# Designing a minibinder against a DUF7674 family protein

The target is a DUF7674 family protein from Terrisporobacter mayombei, or possibly one domain of it.

Target sequence: MNIDEFLNYVQNIMPNIESKYIEHDILNNELLAHVFFEDDVCCEIRDIAIQQDELKLKQIFDLIELALSEGDAYLQEVIIITILAGIGDDKKVLSNSRQYMGKNTIIKSNEVEKYWGRI

The site is mostly helical. It includes a stretch from L27 to D39 with a short loop, another from Y74 to A85, and a patch from E111 to W116. The binder, 75 residues long, meets it with its first helix.

Starting binder: MIEKLLLSRLLERIRRLGFKLIKLLKESDDDDDEEVIEAWEELEEVMDEASEYFSDSREFRRLLREIEEKIEEYL

Co-folded model of the target and the binder:
């Protein structure tokens, strides 16, 4: 699984990000995935977690777990240092998300939280 | 190591901010434009953060030279 395939799955879960992707592509002429996920995607994930939307939480964290197992090196970087770091910025978001994390996702989330001194 | 992943994230942020600054410089007749000044300050802030940890990185230094060369075309 590469970053483009992952993004297609994310758009199926969160269709609102399609217009943000178009704006990103116009400005940058390429996908800067760390930038796009930090600026335009993490807020949608945080909203889903605050709302406790069980179906979308299961869908996004099952996808994240699959990507940590079968994703390429770049996709795994984006997941770890951008997506999981962004989830950890808010303790309520992290608390609501943890029960949906697979075991590889929990390991990486803990590493990120430890690096930032949050645990 | 999380630090290596952080470099990748910061390099993409610097590239994004460099594209933004260069676009504003192409479209502005005046170097004192508030949008140009703000874009420059934002880029410098991220470059300063990255240099605290990654000043020895060849990737970081290469990106800085690329951006500086493109900016000089509009000064």
């Amino acid at each position: 699984m590469n970053i483009d395939e992952f993004l297609n799955y994310v758009q199926n879960i969160m269709p609102n990000i399609e217009s943000k992707y178009i704006e990103h592509d116009i400005l940058n002429n390429e996908l800067l995935a760390h930038v796009f996920f930090e600026d335009d995607v993490c807020c949608e994930i945080r909203d889903i977690a605050i709302q406790q939307d069980e179906l979308k939480l299961k869908q996004i964290f099952d996808l994240i777990e699959l990507a940590l197992s079968e994703g390429d090196a770049y996709l795994q970087e984006v997941i770890i240092i951008t997506i999981l770091a962004g989830i950890g910025d808010d303790k309520k978001v992290l608390s609501n998300s943890r029960q949906y994390m697979g075991k590889n996702t929990i390991i990486k989330s803990n590493e990120v939280e430890k690096y930032w001194g949050r645990i | 190591m999380i630090e290596k992943l952080l470099l990748s994230r910061l390099l993409e942020r610097i590239r994004r901010l460099g594209f933004k600054l260069i676009k504003l410089l192409k479209e502005s007749d005046d170097d004192d434009d508030e949008e140009v000044i703000e874009a420059w300050e934002e880029l410098e802030e991220v470059m300063d953060e990255a240099s605290e940890y990654f000043s020895d990185s060849r990737e970081f230094r290469r990106l800085l030279r690329e951006i500086e060369e493109k900016i000089e075309e509009y000064l």

All structures and binding outcomes here come from computation, not experiment. Each variant is made from the working design, the best so far, and compared with it. Changes are always in the binder.

## 1. L5→H and L6→I

Is binding lower or higher after L5→H and L6→I?

Prediction: Much lower, with no reliable bound structure. Binder L5 rests on target E77, I80 and I81, and L6 on target W116. Polar histidine or β-branched isoleucine may fit these largely greasy surfaces poorly.

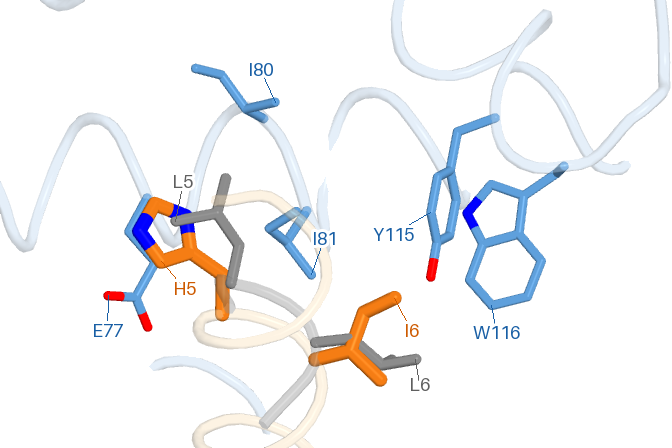
L5→H and L6→I near target E77, I80, I81 and W116, with old side chains gray, new ones orange and target residues blue. Here and below, any dashes link polar atoms that lie close in one sampled model; a bond that most other predictions lack is treated as absent in the text.

## 2. E3→L and R9→T

With E3→L and R9→T, does the binder become less sticky?

Prediction: Yes, far less. Binder E3 lies against target Y115, while R9 touches target H34, I81 and T82 and hydrogen-bonds to the I81 backbone. The variant's placement is uncertain, and neither change can be singled out.

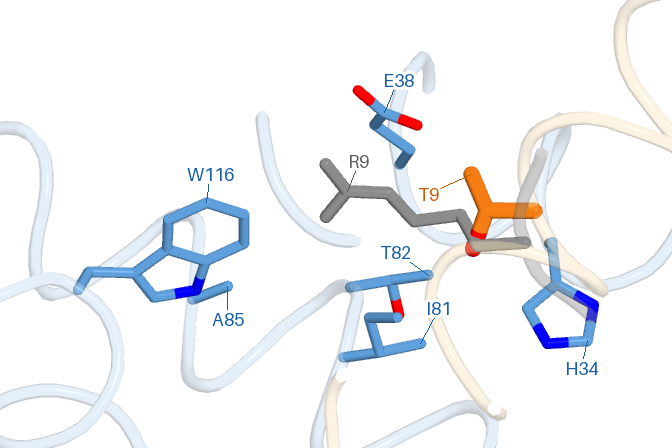
R9→T near target H34, I81 and T82.

## 3. S8→N and R13→V

Would the variant with S8→N and R13→V bind better or worse?

Prediction: Far worse, without a dependable pose. Binder S8 hydrogen-bonds to target H34 and E77. R13 lies on target V35 and forms salt bridges with E38 and D39, which valine cannot make, though asparagine may share the blame.

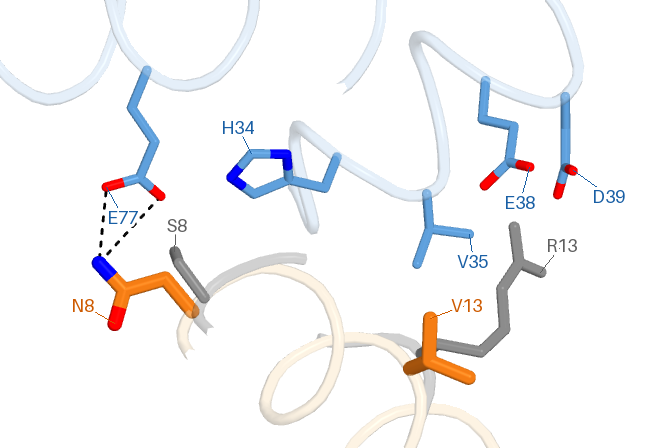
S8→N and R13→V near target H34, E38, D39 and E77.

## 4. R13→L

Is R13→L an improvement?

Prediction: No, a large step backward, with no trustworthy pose. Leucine could cover target V35 but offers E38 and D39 no positive charge, suggesting that the salt bridges matter.

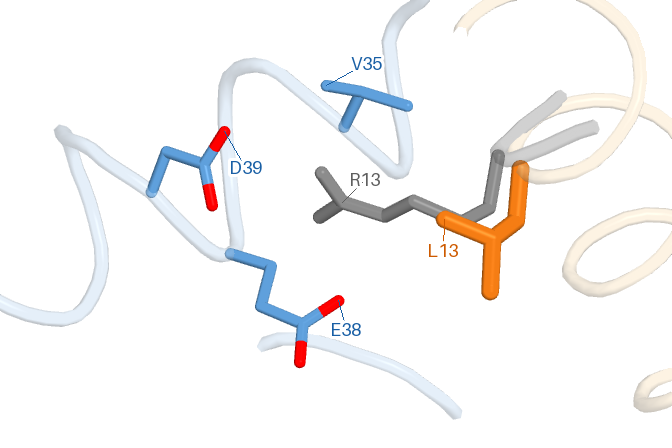
R13→L near target V35, E38 and D39.

## 5. E12→L and F19→V

Do E12→L and F19→V weaken binding?

Prediction: Yes, severely, leaving the pose in doubt. Binder E12 hydrogen-bonds to target Y74 and the backbone of A33 and H34, which leucine's side chain cannot do. Valine also removes the F19 ring from target N28. Either loss could contribute.

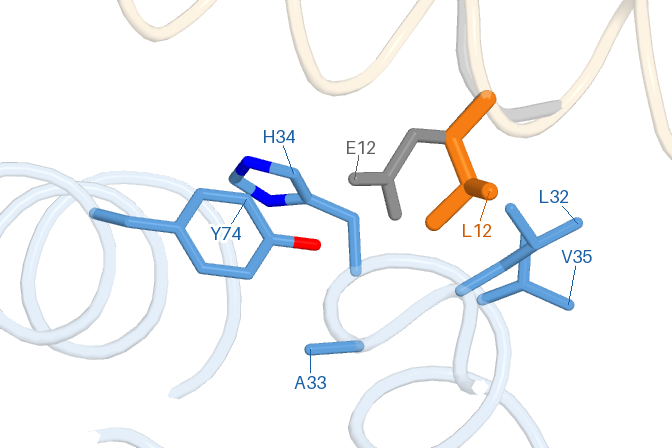
E12→L near target A33, H34 and Y74, with the variant laid onto the earlier design's pose.

## 6. L6→W and R15→I

Does binding fall or rise after L6→W and R15→I?

Prediction: It falls sharply, and no convincing complex emerges. Tryptophan may crowd target W116, where binder L6 sits. R15 only grazes target E30 and L32, but its replacement cannot be ruled out as a cause.

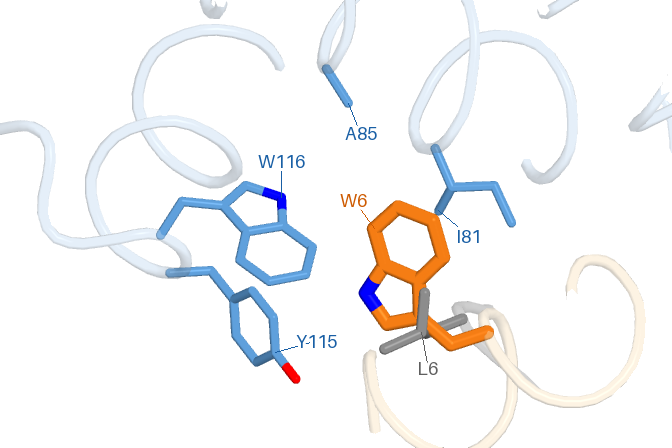
L6→W near target I81, Y115 and W116.

## 7. L5→M and E73→D

With L5→M and E73→D, does the binder lose its grip?

Prediction: No, it becomes stickier, and both changes enter the working design. Binder M5 keeps leucine's contacts with target E77, I80 and I81, and I2 gains one with target E111. Position 73, in the binder's third helix, has no lasting target contact before or after. Flexible methionine may fit better, but its effect is not isolated.

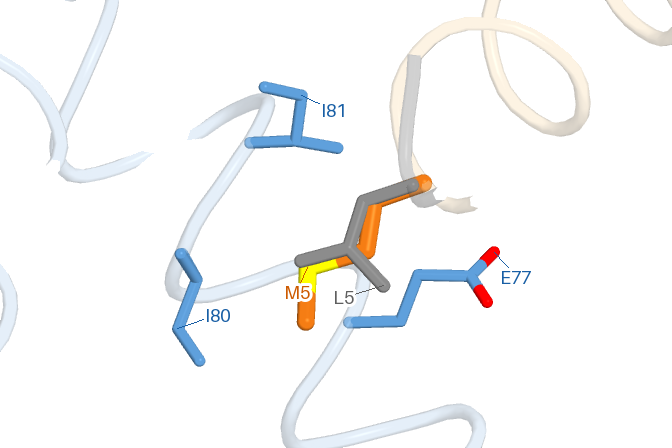
L5→M near target E77, I80 and I81.

## 8. R13→E

Would the R13→E variant bind better or worse?

Prediction: Far worse, with no settled pose. Glutamate replaces the positive partner of target E38 and D39 with a negative charge, probably turning attraction into repulsion.

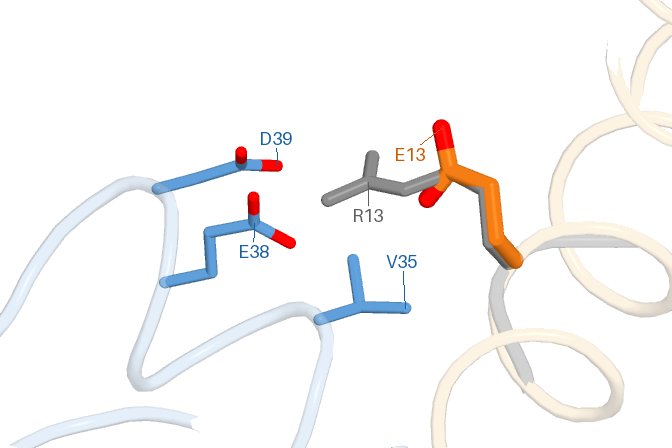
R13→E near target V35, E38 and D39.

## 9. I2→L

Does I2→L improve on the working design?

Prediction: No, it is on par and is not kept. Binder I2 touches target E111, V112 and Y115, while leucine retains only Y115. The lost contacts seem to add little.

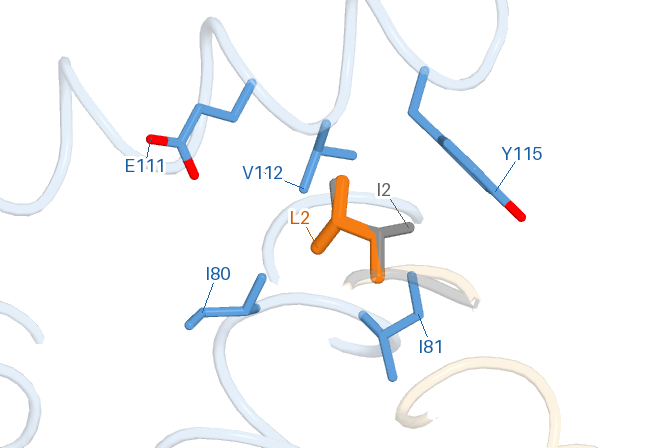
I2→L near target E111, V112 and Y115.

## 10. R9→Y and R13→N

Do R9→Y and R13→N weaken binding?

Prediction: Yes, greatly, and the binder cannot be placed reliably. Neutral asparagine gives up the salt bridges to target E38 and D39, which may be explanation enough. The effect of tyrosine beside target H34 and I81 is unresolved.

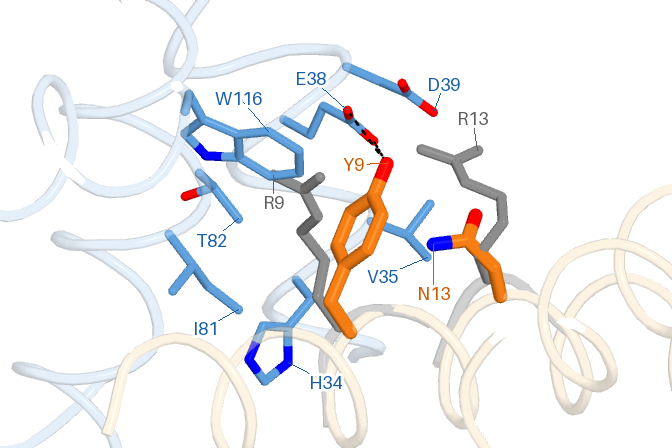
R9→Y and R13→N near target H34, E38, D39 and I81.

## 11. R16→H

Is binding lower or higher after R16→H?

Prediction: Higher, so H16 joins the working design. Like arginine, histidine lies against target L27 and V35, and it adds a hydrogen bond to N28. That bond from a compact ring plausibly explains the gain.

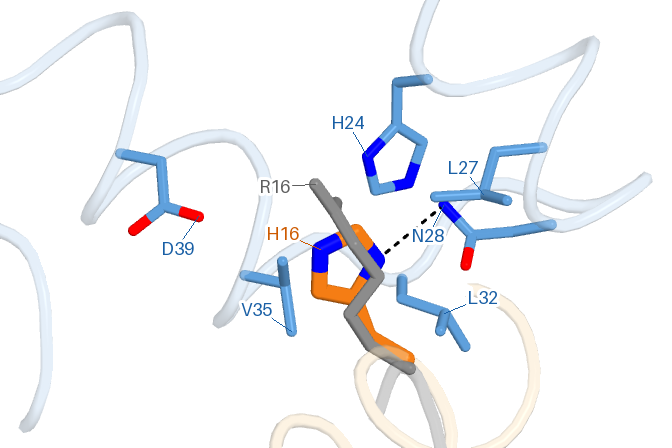
R16→H near target L27, N28 and V35.

## 12. E12→D and R13→K

With E12→D and R13→K, does the binder become less sticky?

Prediction: Yes, far less, although both charges are preserved. Binder D12 still bonds to the backbone of target A33 and H34 but loses Y74. K13 pairs with target E38 but loses D39 and V35. New contacts elsewhere, including a salt bridge from binder R9 to target E38, do not compensate. Reach and shape appear to matter, at one position or both.

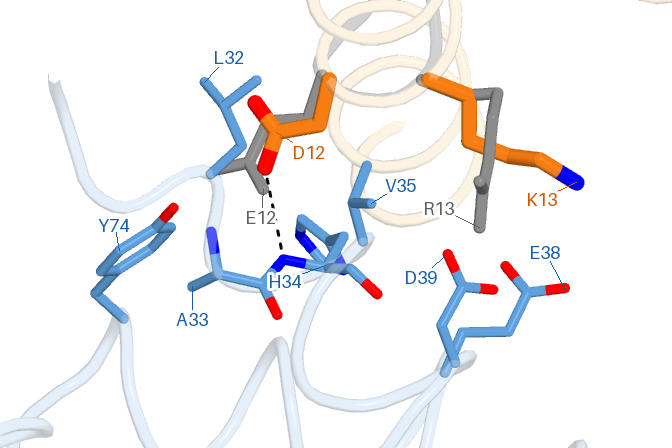
E12→D and R13→K near target H34, E38, D39 and Y74.

## 13. R9→A

Would the R9→A variant bind better or worse?

Prediction: Neither; about the same, so R9 stays. Alanine still touches target H34 but loses the packing and backbone hydrogen bond at I81. Arginine thus looks dispensable, and its loss alone probably does not explain variants 2 and 10.

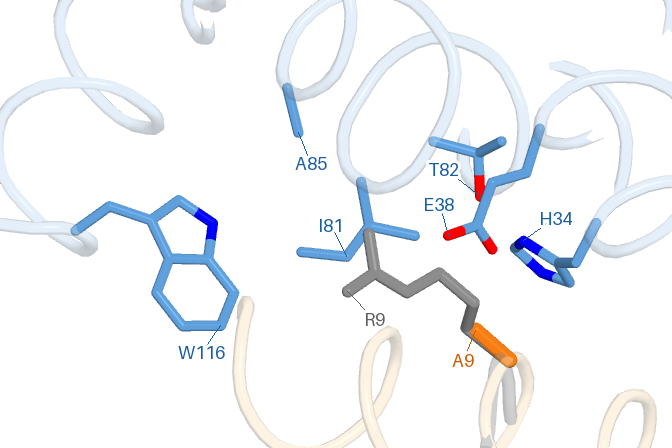
R9→A near target H34, I81 and T82.

## 14. R15→F

Is R15→F an improvement?

Prediction: No, a step backward. Binder R15 now rests on target L32, which phenylalanine only brushes, and binder E12 loses its packing against target Y74. A flexible, polar side chain may suit this loop better than a hydrophobic one.

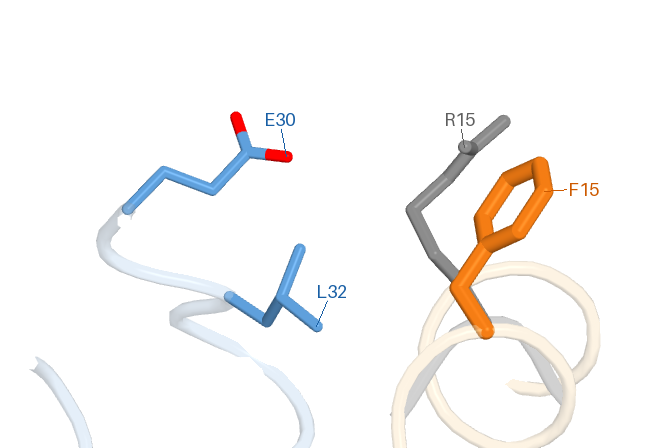
R15→F near target E30 and L32.

## 15. E12→Q

Does E12→Q weaken binding?

Prediction: No, binding looks unaffected, and E12 stays. Glutamine loses some packing on target Y74 but keeps the hydrogen bonds to it and to the A33 and H34 backbone. Binder L6 and S8 pick up contacts with target I81 and H34, respectively. Length and hydrogen bonding seem more important here than charge.

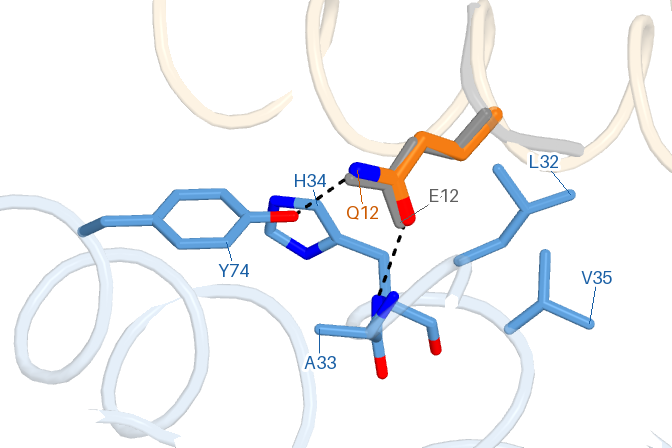
E12→Q near target A33, H34 and Y74.

## 16. F19→Y

Does binding fall or rise after F19→Y?

Prediction: It rises, and Y19 joins the working design. The ring stays on target N28, trades L27 for L32, and gains a hydrogen bond to E30. The added hydroxyl probably helps by engaging this partly polar loop.

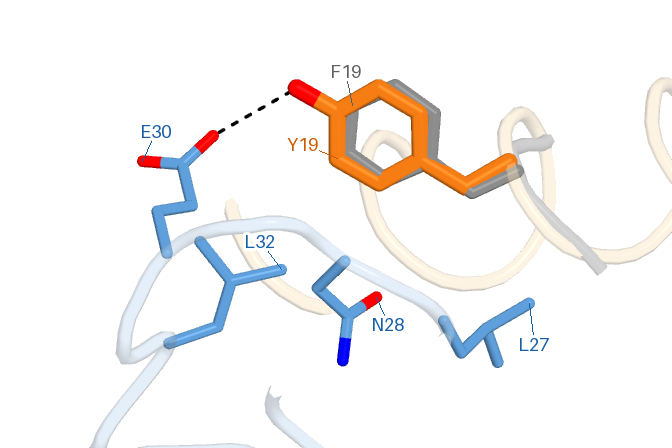
F19→Y near target L27, N28, E30 and L32.

## 17. I2→F

With I2→F, does the binder become less sticky?

Prediction: No, it is about equally sticky, so I2 stays. Phenylalanine keeps isoleucine's contacts with target E111 and Y115 and also reaches I80, I81 and V112. Why the wider contact brings no gain is unclear.

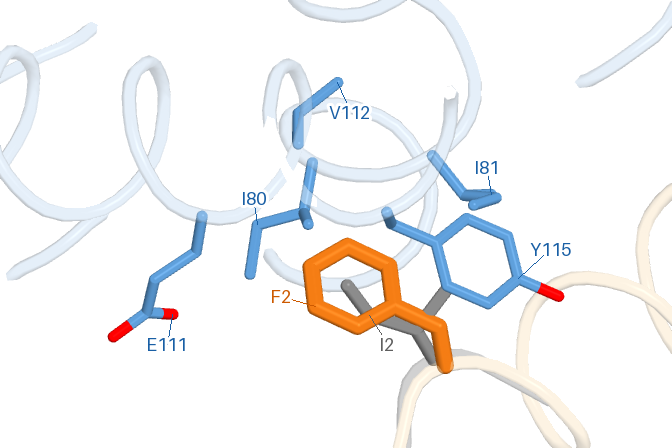
I2→F near target I80, I81, E111, V112 and Y115.

## What this target wants from a binder

The best design carries L5→M, E73→D, R16→H and F19→Y. Its interface is modelled with confidence, and it is predicted to bind far better than the starting binder.

Final binder: MIEKMLLSRLLERIRHLGYKLIKLLKESDDDDDEEVIEAWEELEEVMDEASEYFSDSREFRRLLREIEEKIEDYL

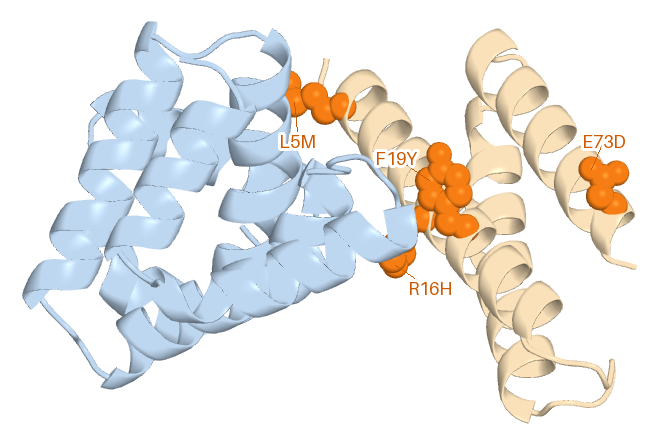
The final complex, with the target pale blue, the binder pale orange and side chains that differ from the start as orange spheres.

The predictions most clearly favor arginine at binder position 13, bridging target E38 and D39. At 12 they favor glutamate or glutamine, long enough to bond to both Y74 and the backbone of A33 and H34. Around the target's loop, they favor polar rings, histidine at 16 for N28 and tyrosine at 19 for E30, with arginine retained at 15.

Near the start of the helix, they support methionine at 5 against target I80 and I81 and leucine at 6 against W116, though neither position is varied alone. Position 2 accepts several hydrophobic side chains, and 9 tolerates alanine.

The predictions argue against a hydrophobic or acidic residue at 13, phenylalanine at 15 and shortening 12 and 13 together, even when their charges are preserved.